Engineer: What are we starting from, and how does it sit? The target is a YbaB/EbfC DNA-binding family protein from Actinoplanes: MRENVTKLPRIRVDDVVAALGPDLRPGADQVGVDDAGLVRVRVTAGGGVSAVEIAGRFAGVDALAAAILGAYRQALLKRMAARLVGGAGPDPAPPRDDAPGLTDERWLDWVRDALDRADRQLTAMGRARPAAEEITGPDRFVRVRVAGGVVTDVFIDAPRAAERSPDAVAADARSALDQAAHT

The starting design is a 66-residue minibinder: MSKFTKAMVEAFKAFLPGEGSSPEVLKKVTENLQKGVKEPPSEEAMEMLKQMIEVLKEELEKIKKQ

This is the structural model for those sequences.
Amino acid sequence: MRENVTKLPRIRVDDVVAALGPDLRPGADQVGVDDAGLVRVRVTAGGGVSAVEIAGRFAGVDALAAAILGAYRQALLKRMAARLVGGAGPDPAPPRDDAPGLTDERWLDWVRDALDRADRQLTAMGRARPAAEEITGPDRFVRVRVAGGVVTDVFIDAPRAAERSPDAVAADARSALDQAAHT
Amino acid sequence: MSKFTKAMVEAFKAFLPGEGSSPEVLKKVTENLQKGVKEPPSEEAMEMLKQMIEVLKEELEKIKKQ
Repeated sequence: MRENVTKLPRIRVDDVVAALGPDLRPGADQVGVDDAGLVRVRVTAGGGVSAVEIAGRFAGVDALAAAILGAYRQALLKRMAARLVGGAGPDPAPPRDDAPGLTDERWLDWVRDALDRADRQLTAMGRARPAAEEITGPDRFVRVRVAGGVVTDVFIDAPRAAERSPDAVAADARSALDQAAHT
Repeated sequence: MSKFTKAMVEAFKAFLPGEGSSPEVLKKVTENLQKGVKEPPSEEAMEMLKQMIEVLKEELEKIKKQ
């Protein structure tokens, strides 16, 4: 049933378009799902993590950790896409540059310049090498690695998690990811 | 580029032709992109954003040819 290894979870392109097109509100929570559809992570508009749900079994803690990270990353990507396509809404932060209106012939040049500036900024960010740090959940089941404000890894302590319910691991993951978002 | 990021870019491409080589959409997405780039993106998010920039540049060229 699931697509091959080269594709993300059982989400088809049409499903992604449907999820993004009708409800692109940057203020909405976004839910990410892992490849197997067994882990869900909810991210708020502010970027924090409000829920982690584990609804199935995994072969081991490494598979579960990868699923949590995958679901979290999907939620963050949905959040970014919603802000990009759906607009910031009535966000009070005005743009720094005056954008010409569509009746102003300069608007095409403005778009080209803005896209070039964005491209250069992304390239500069990609050259940065921020230091990594580690955040441990309060129950010490889950640790997350953060570099430059970005979660790069999730780890689950197999001995500590071995006799715990999935809900306990999920709660610790939620807290660790939420702490990472607020650092 | 991850499988999800590729799917998102493909959905973005499908979204733009369906909604229009519309100047309004192109301009709005460009404005939002400038705001979004100011936040620190992950490597995957940066890859997605760069691909989306290329899609927007292609759309810009289509509008200029009209």

Analyst: Structures and outcomes alike are computed here, so read every binding effect as a prediction. The binder has three helices. On helix 1, Phe4 lies against the target's Gln74, Leu77 and Lys78, while Phe12 and Phe15 meet its Val85. Helix 2 runs past the target's Leu102, Trp107, Trp110 and Leu84. After a loop, helix 3 touches the target's Leu77 and Met80 and follows the target helix that spans Trp107 to Gly126.

Engineer: What does Ile53Lys do, in the binder's helix 3?

Analyst: This mutant ranks far worse than the start. Ile53 rests against the target's Leu115, Ala118 and Asp119, and with lysine there is no reliable model of the complex. Losing a branched, nonpolar side chain may cost more packing than this version of the binder can spare. The start remains the working design.

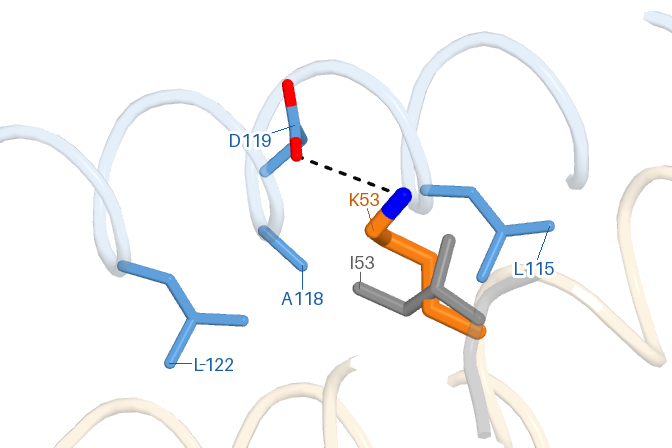
Ile53Lys is shown with the old side chain in gray, the new one in orange, and the target's Leu115, Ala118, Asp119 and Leu122 in blue. Throughout, dashed lines are the polar contacts of just the one model drawn; the discussion ignores those that don't recur across predictions.

Engineer: And Leu60His, two turns along the same helix?

Analyst: It is a much poorer predicted binder, and is dropped. Leu60 sits among the target's Leu108, Val111 and Arg112. The mutant cannot be placed with confidence, so I can only infer that a polar ring suits this largely nonpolar patch badly.

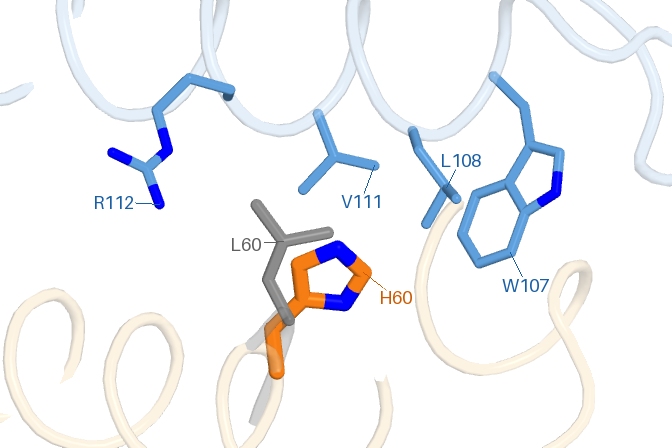
Leu60His is overlaid on the earlier design's pose, beside the target's Trp107, Leu108, Val111 and Arg112.

Engineer: What if Val29Ile, in helix 2, comes together with Ile53Lys and Leu60His?

Analyst: The calculation strongly disfavors the combination, so we keep the start. Val29 only grazes the target's Leu84, and the mutant's position is too uncertain to show what isoleucine does. Each of the other replacements is already damaging alone in this background, so we learn little about Val29Ile.

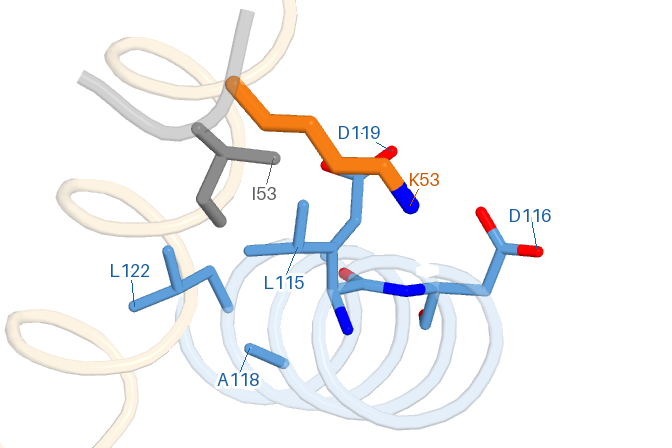
Ile53Lys is overlaid on the earlier design's pose, near the target's Leu115, Asp116, Ala118, Asp119 and Leu122.

Engineer: How does Lys57Arg fare, in helix 3?

Analyst: It ranks better and becomes the working design. Lys57 touches the target's Leu115 and forms a salt bridge with Asp116. Arginine pairs with both Asp116 and Asp119 on the target. Its broad, positively charged end can span acids one helical turn apart, which plausibly explains the gain.

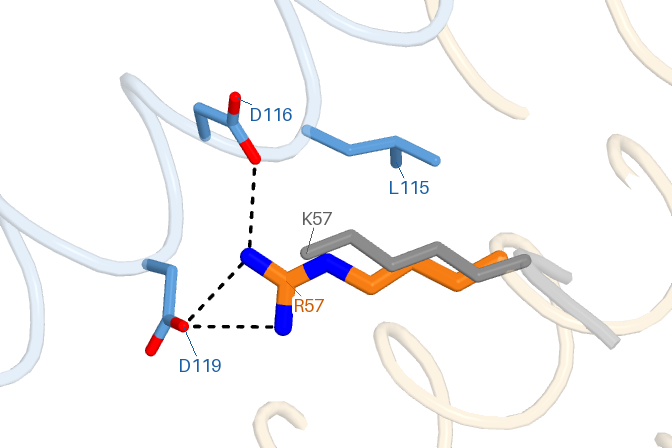
Lys57Arg is shown with the target's Leu115, Asp116 and Asp119.

Engineer: With Arg57 in place, what happens to Leu60His?

Analyst: The mutant underperforms badly in silico and is set aside. Leucine's contacts with the target's Leu108, Val111 and Arg112 again give way to an uncertain complex. The added salt bridge nearby apparently cannot compensate.

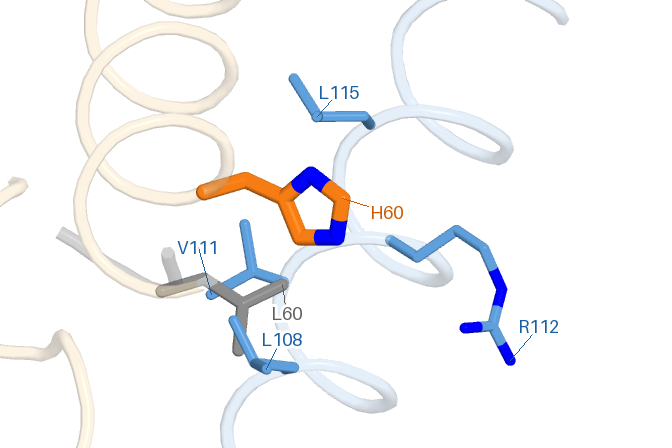
Leu60His appears among the target's Leu108, Val111, Arg112 and Leu115.

Engineer: What about Glu44Asp, near the beginning of helix 3?

Analyst: That is expected to be a weaker binder, so glutamate stays. Glu44 leans on the target's Leu77, whereas aspartate, with the same charge but one carbon fewer, finds no lasting partner. Elsewhere, the binder's Phe12 loses the target's Val85, and its Glu31 gains the target's Arg96. Shorter reach may be responsible, though those distant shifts could contribute.

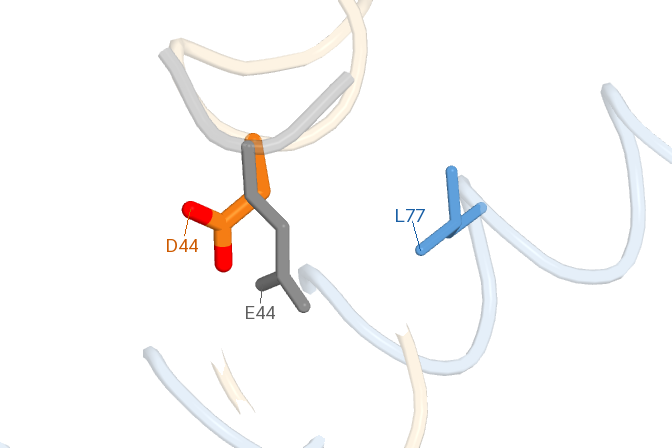
Glu44Asp is shown beside the target's Leu77.

Engineer: Suppose each helix gets one replacement: Met8Glu, Lys27Tyr and Leu60Tyr.

Analyst: Together they rank far worse, and none is kept. In the working design, Met8 touches the target's Leu20, Lys27 its Leu102, and Leu60 the patch around its Val111. The mutant has no dependable placement. A charge beside Leu20 or a bulky ring at binder position 60 could be at fault, but the effects cannot be separated.

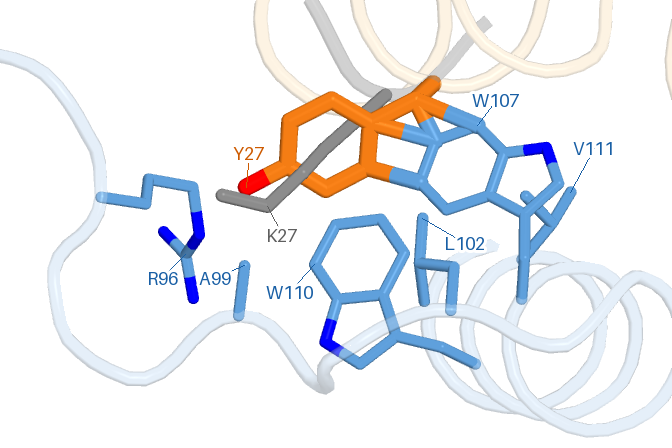
Lys27Tyr is shown with the target's Arg96, Ala99, Leu102, Trp107, Trp110 and Val111.

Engineer: And Ser42Ala, in the loop before helix 3?

Analyst: It is heavily disfavored by the calculation, and serine stays. Ser42 merely brushes the target's Val150, and the mutant yields no trustworthy complex, so the contacts do not explain the drop. A serine just before a helix often caps it through its hydroxyl, but that role is conjecture here.

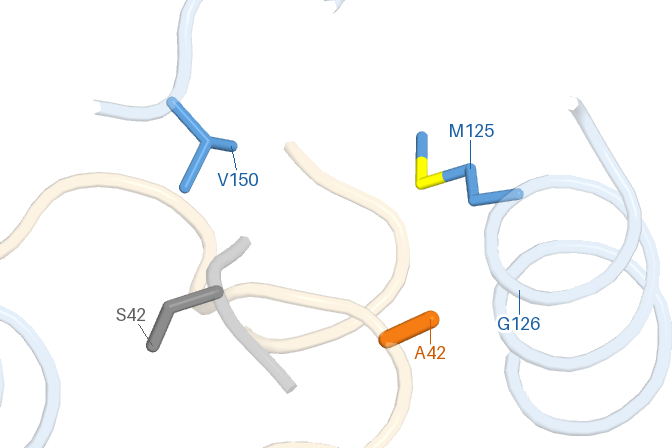
Ser42Ala is overlaid on the earlier design's pose, near the target's Met125, Gly126 and Val150.

Engineer: What does Lys27Leu do in helix 2?

Analyst: It gives a better predicted binder. In the working design, Lys27 lies against the target's Leu102. Leucine keeps that contact and adds the target's Pro95, Pro100, Gly101 and Trp110, while the binder's Glu31 gains a hydrogen bond to the backbone of the target's Arg96. A nonpolar side chain seems well suited to nestling between this proline-rich loop and the tryptophan. Leu27 joins Arg57 in the working design.

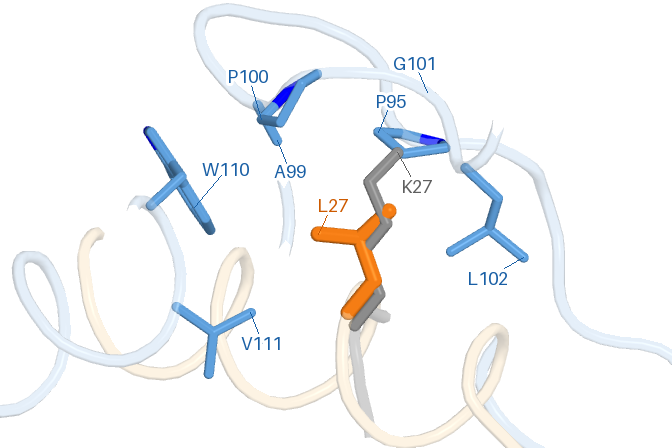
Lys27Leu is shown with target residues including Pro95, Pro100, Gly101, Leu102 and Trp110.

Engineer: How about Gly36Leu in helix 2, Pro41Tyr in the loop and Ile53Lys in helix 3?

Analyst: This mutant outperforms the working design in silico, and all three replacements are carried forward. Gly36 has no consistent partner, but leucine reaches the target's Arg83 and Leu84. Tyr41 keeps proline's contact with the target's Met125 and adds Met80. Lys53 lies against the target's Ala118 and Asp119, as isoleucine does, and also forms a salt bridge with Asp119.

Other contacts shift too. The binder's Gln34 leaves the target's Trp110 and hydrogen bonds to Arg117 and the backbone of Ala114, while the binder's Glu39 loses its salt bridge to the target's Arg79. No single replacement can take the credit. Since Ile53Lys alone is so costly in the starting design, its effect probably depends on context: added packing elsewhere may hold the binder where lysine can pair with the acid.

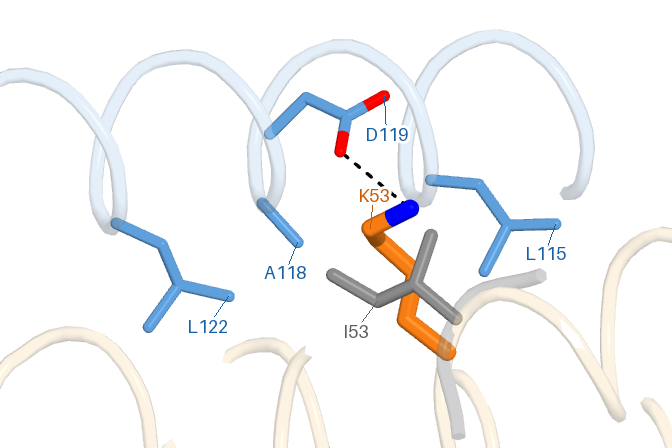
Ile53Lys appears beside the target's Leu115, Ala118, Asp119 and Leu122.

Engineer: What comes of Lys38Gly, Ser42Asp and Glu44Trp, in and around that loop?

Analyst: The result is expected to be a much weaker binder, so the working design stands. The original residues make only glancing contacts: Lys38 with the target's Gln121, Ser42 with its Arg73 and Val150, and Glu44 now with its Leu77. The mutant's arrangement is unresolved. Glycine might loosen helix 2, or losing serine might disturb the loop, but the contacts identify no cause.

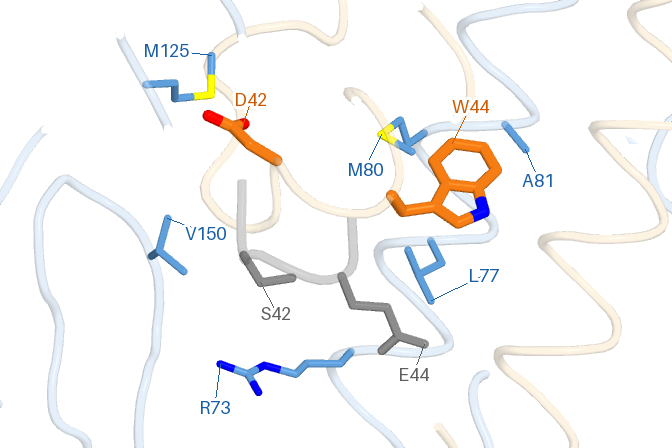
Glu44Trp and Ser42Asp are overlaid on the earlier design's pose, with target residues including Arg73, Leu77, Met80 and Val150.

Engineer: And Met8Tyr in helix 1, with Asn32Met in helix 2 and Ser42Gln in the loop?

Analyst: This set ranks far worse and is discarded. Met8 rests on the target's Val16 and Leu20, and Asn32 hydrogen bonds to the target backbone at Arg83, Leu84 and Gly86. No convincing complex emerges to show the new contacts. Losing those bonds is one plausible cause, but this mutant also gives up Ser42, where even alanine is poorly tolerated.

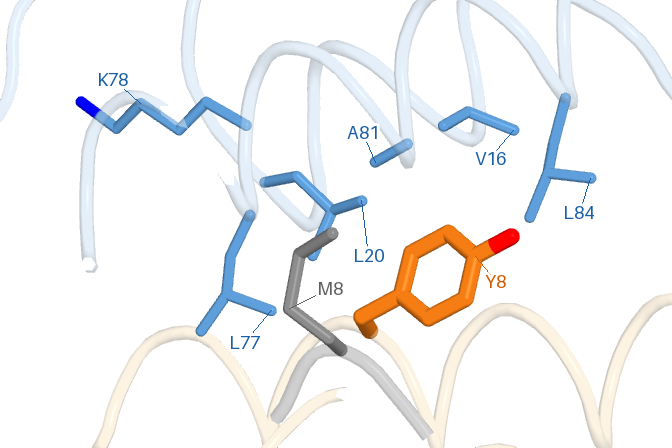
Met8Tyr is shown with the target's Val16, Leu20, Leu77, Lys78, Ala81 and Leu84.

Engineer: What does Lys50Glu do in helix 3?

Analyst: It ranks about the same, so lysine is retained. Lys50 touches the target's Leu122. Glutamate gives that up and sits near the like charge of the target's Asp119, but the binder's Lys53 picks up the Leu122 contact, which may offset the cost.

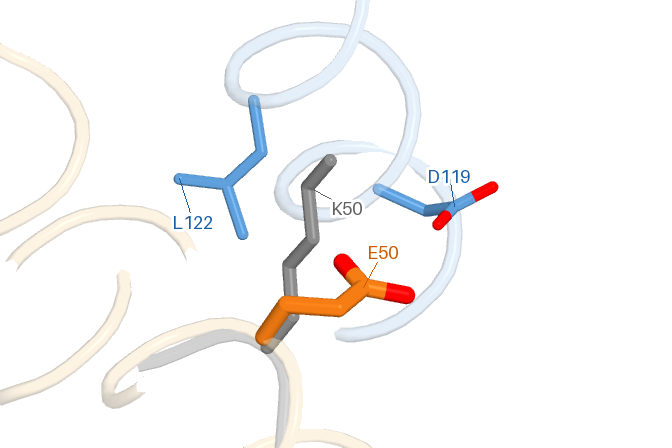
Lys50Glu is shown beside the target's Asp119 and Leu122.

Engineer: How does Asn32Met fare alone?

Analyst: It is a far poorer predicted binder, and asparagine stays. Methionine still touches the target's Leu84, but the hydrogen bonds to the backbone of Arg83, Leu84 and Gly86 disappear. The binder's Phe15, Val25 and Leu27 also lose the target's Gly89, Ala88 and Pro95, respectively. This suggests that asparagine's amide secures the end of the target helix and helps position the loop beyond it, which a nonpolar side chain cannot do.

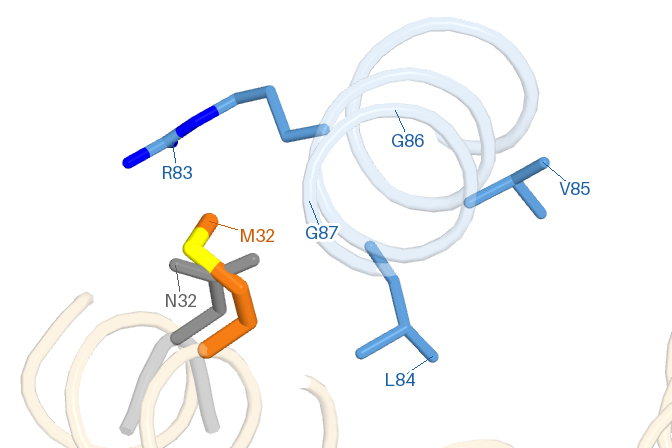
Asn32Met appears with the target's Arg83, Leu84, Val85, Gly86 and Gly87.

Engineer: And Leu60Met, in helix 3?

Analyst: The calculation neither favors nor disfavors it, so leucine remains. Methionine keeps the target's Val111 and Arg112 but loses Leu108. Elsewhere, the binder's Leu26 gains the target's Trp107, and the target's Arg96 meets the binder's Glu31 while nearing the like charge of its Lys28. A flexible, nonpolar chain seems acceptable at a site where histidine fares badly.

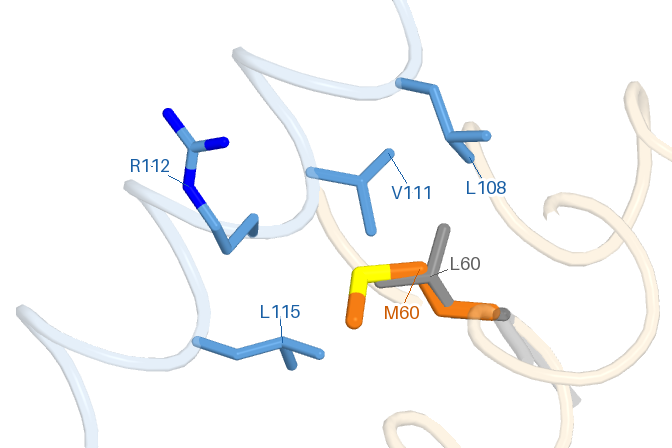
Leu60Met is shown among the target's Leu108, Val111, Arg112 and Leu115.

Engineer: Which design comes out best overall?

Analyst: The one carrying Lys27Leu, Gly36Leu, Pro41Tyr, Ile53Lys and Lys57Arg. It ranks far better than the start, and its interface is predicted with confidence. Its sequence is: MSKFTKAMVEAFKAFLPGEGSSPEVLLKVTENLQKLVKEPYSEEAMEMLKQMKEVLREELEKIKKQ

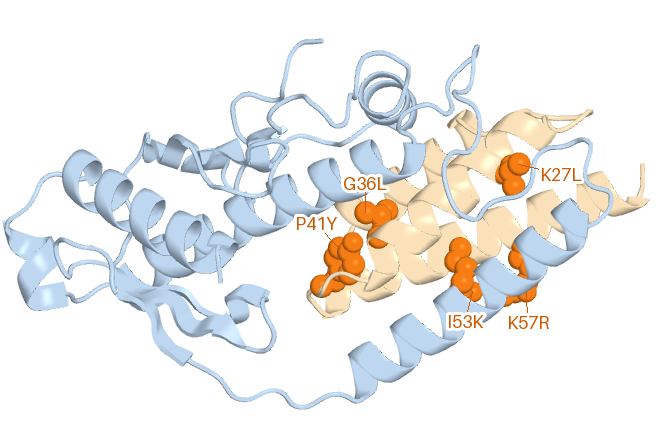
The whole final complex is shown with the target in pale blue, the binder in pale orange, and side chains that differ from the start as orange spheres.

Engineer: So what does this target want from a binder?

Analyst: The predictions favor broad nonpolar packing with a few well-placed polar groups. Single replacements give the clearest evidence. On the binder, they favor leucine at 27, between the target's Pro95, Leu102 and Trp110; asparagine at 32, bonding to the target backbone around Leu84; arginine at 57, bridging the target's Asp116 and Asp119; and leucine or methionine at 60, against the target's Val111.

The binder's Leu36, Tyr41 and Lys53 are favored as a group, adding packing at the target's Leu84 and Met80 and a salt bridge to its Asp119. On helix 1, Phe4, Met8, Phe12 and Phe15 supply further modelled nonpolar contact, though none is tested alone.

The predictions argue against histidine at binder position 60, methionine at 32, shortening Glu44, and putting lysine at 53 in the otherwise unchanged start. They also favor keeping the binder's Ser42, which shows that a residue with little target contact is not necessarily free to change.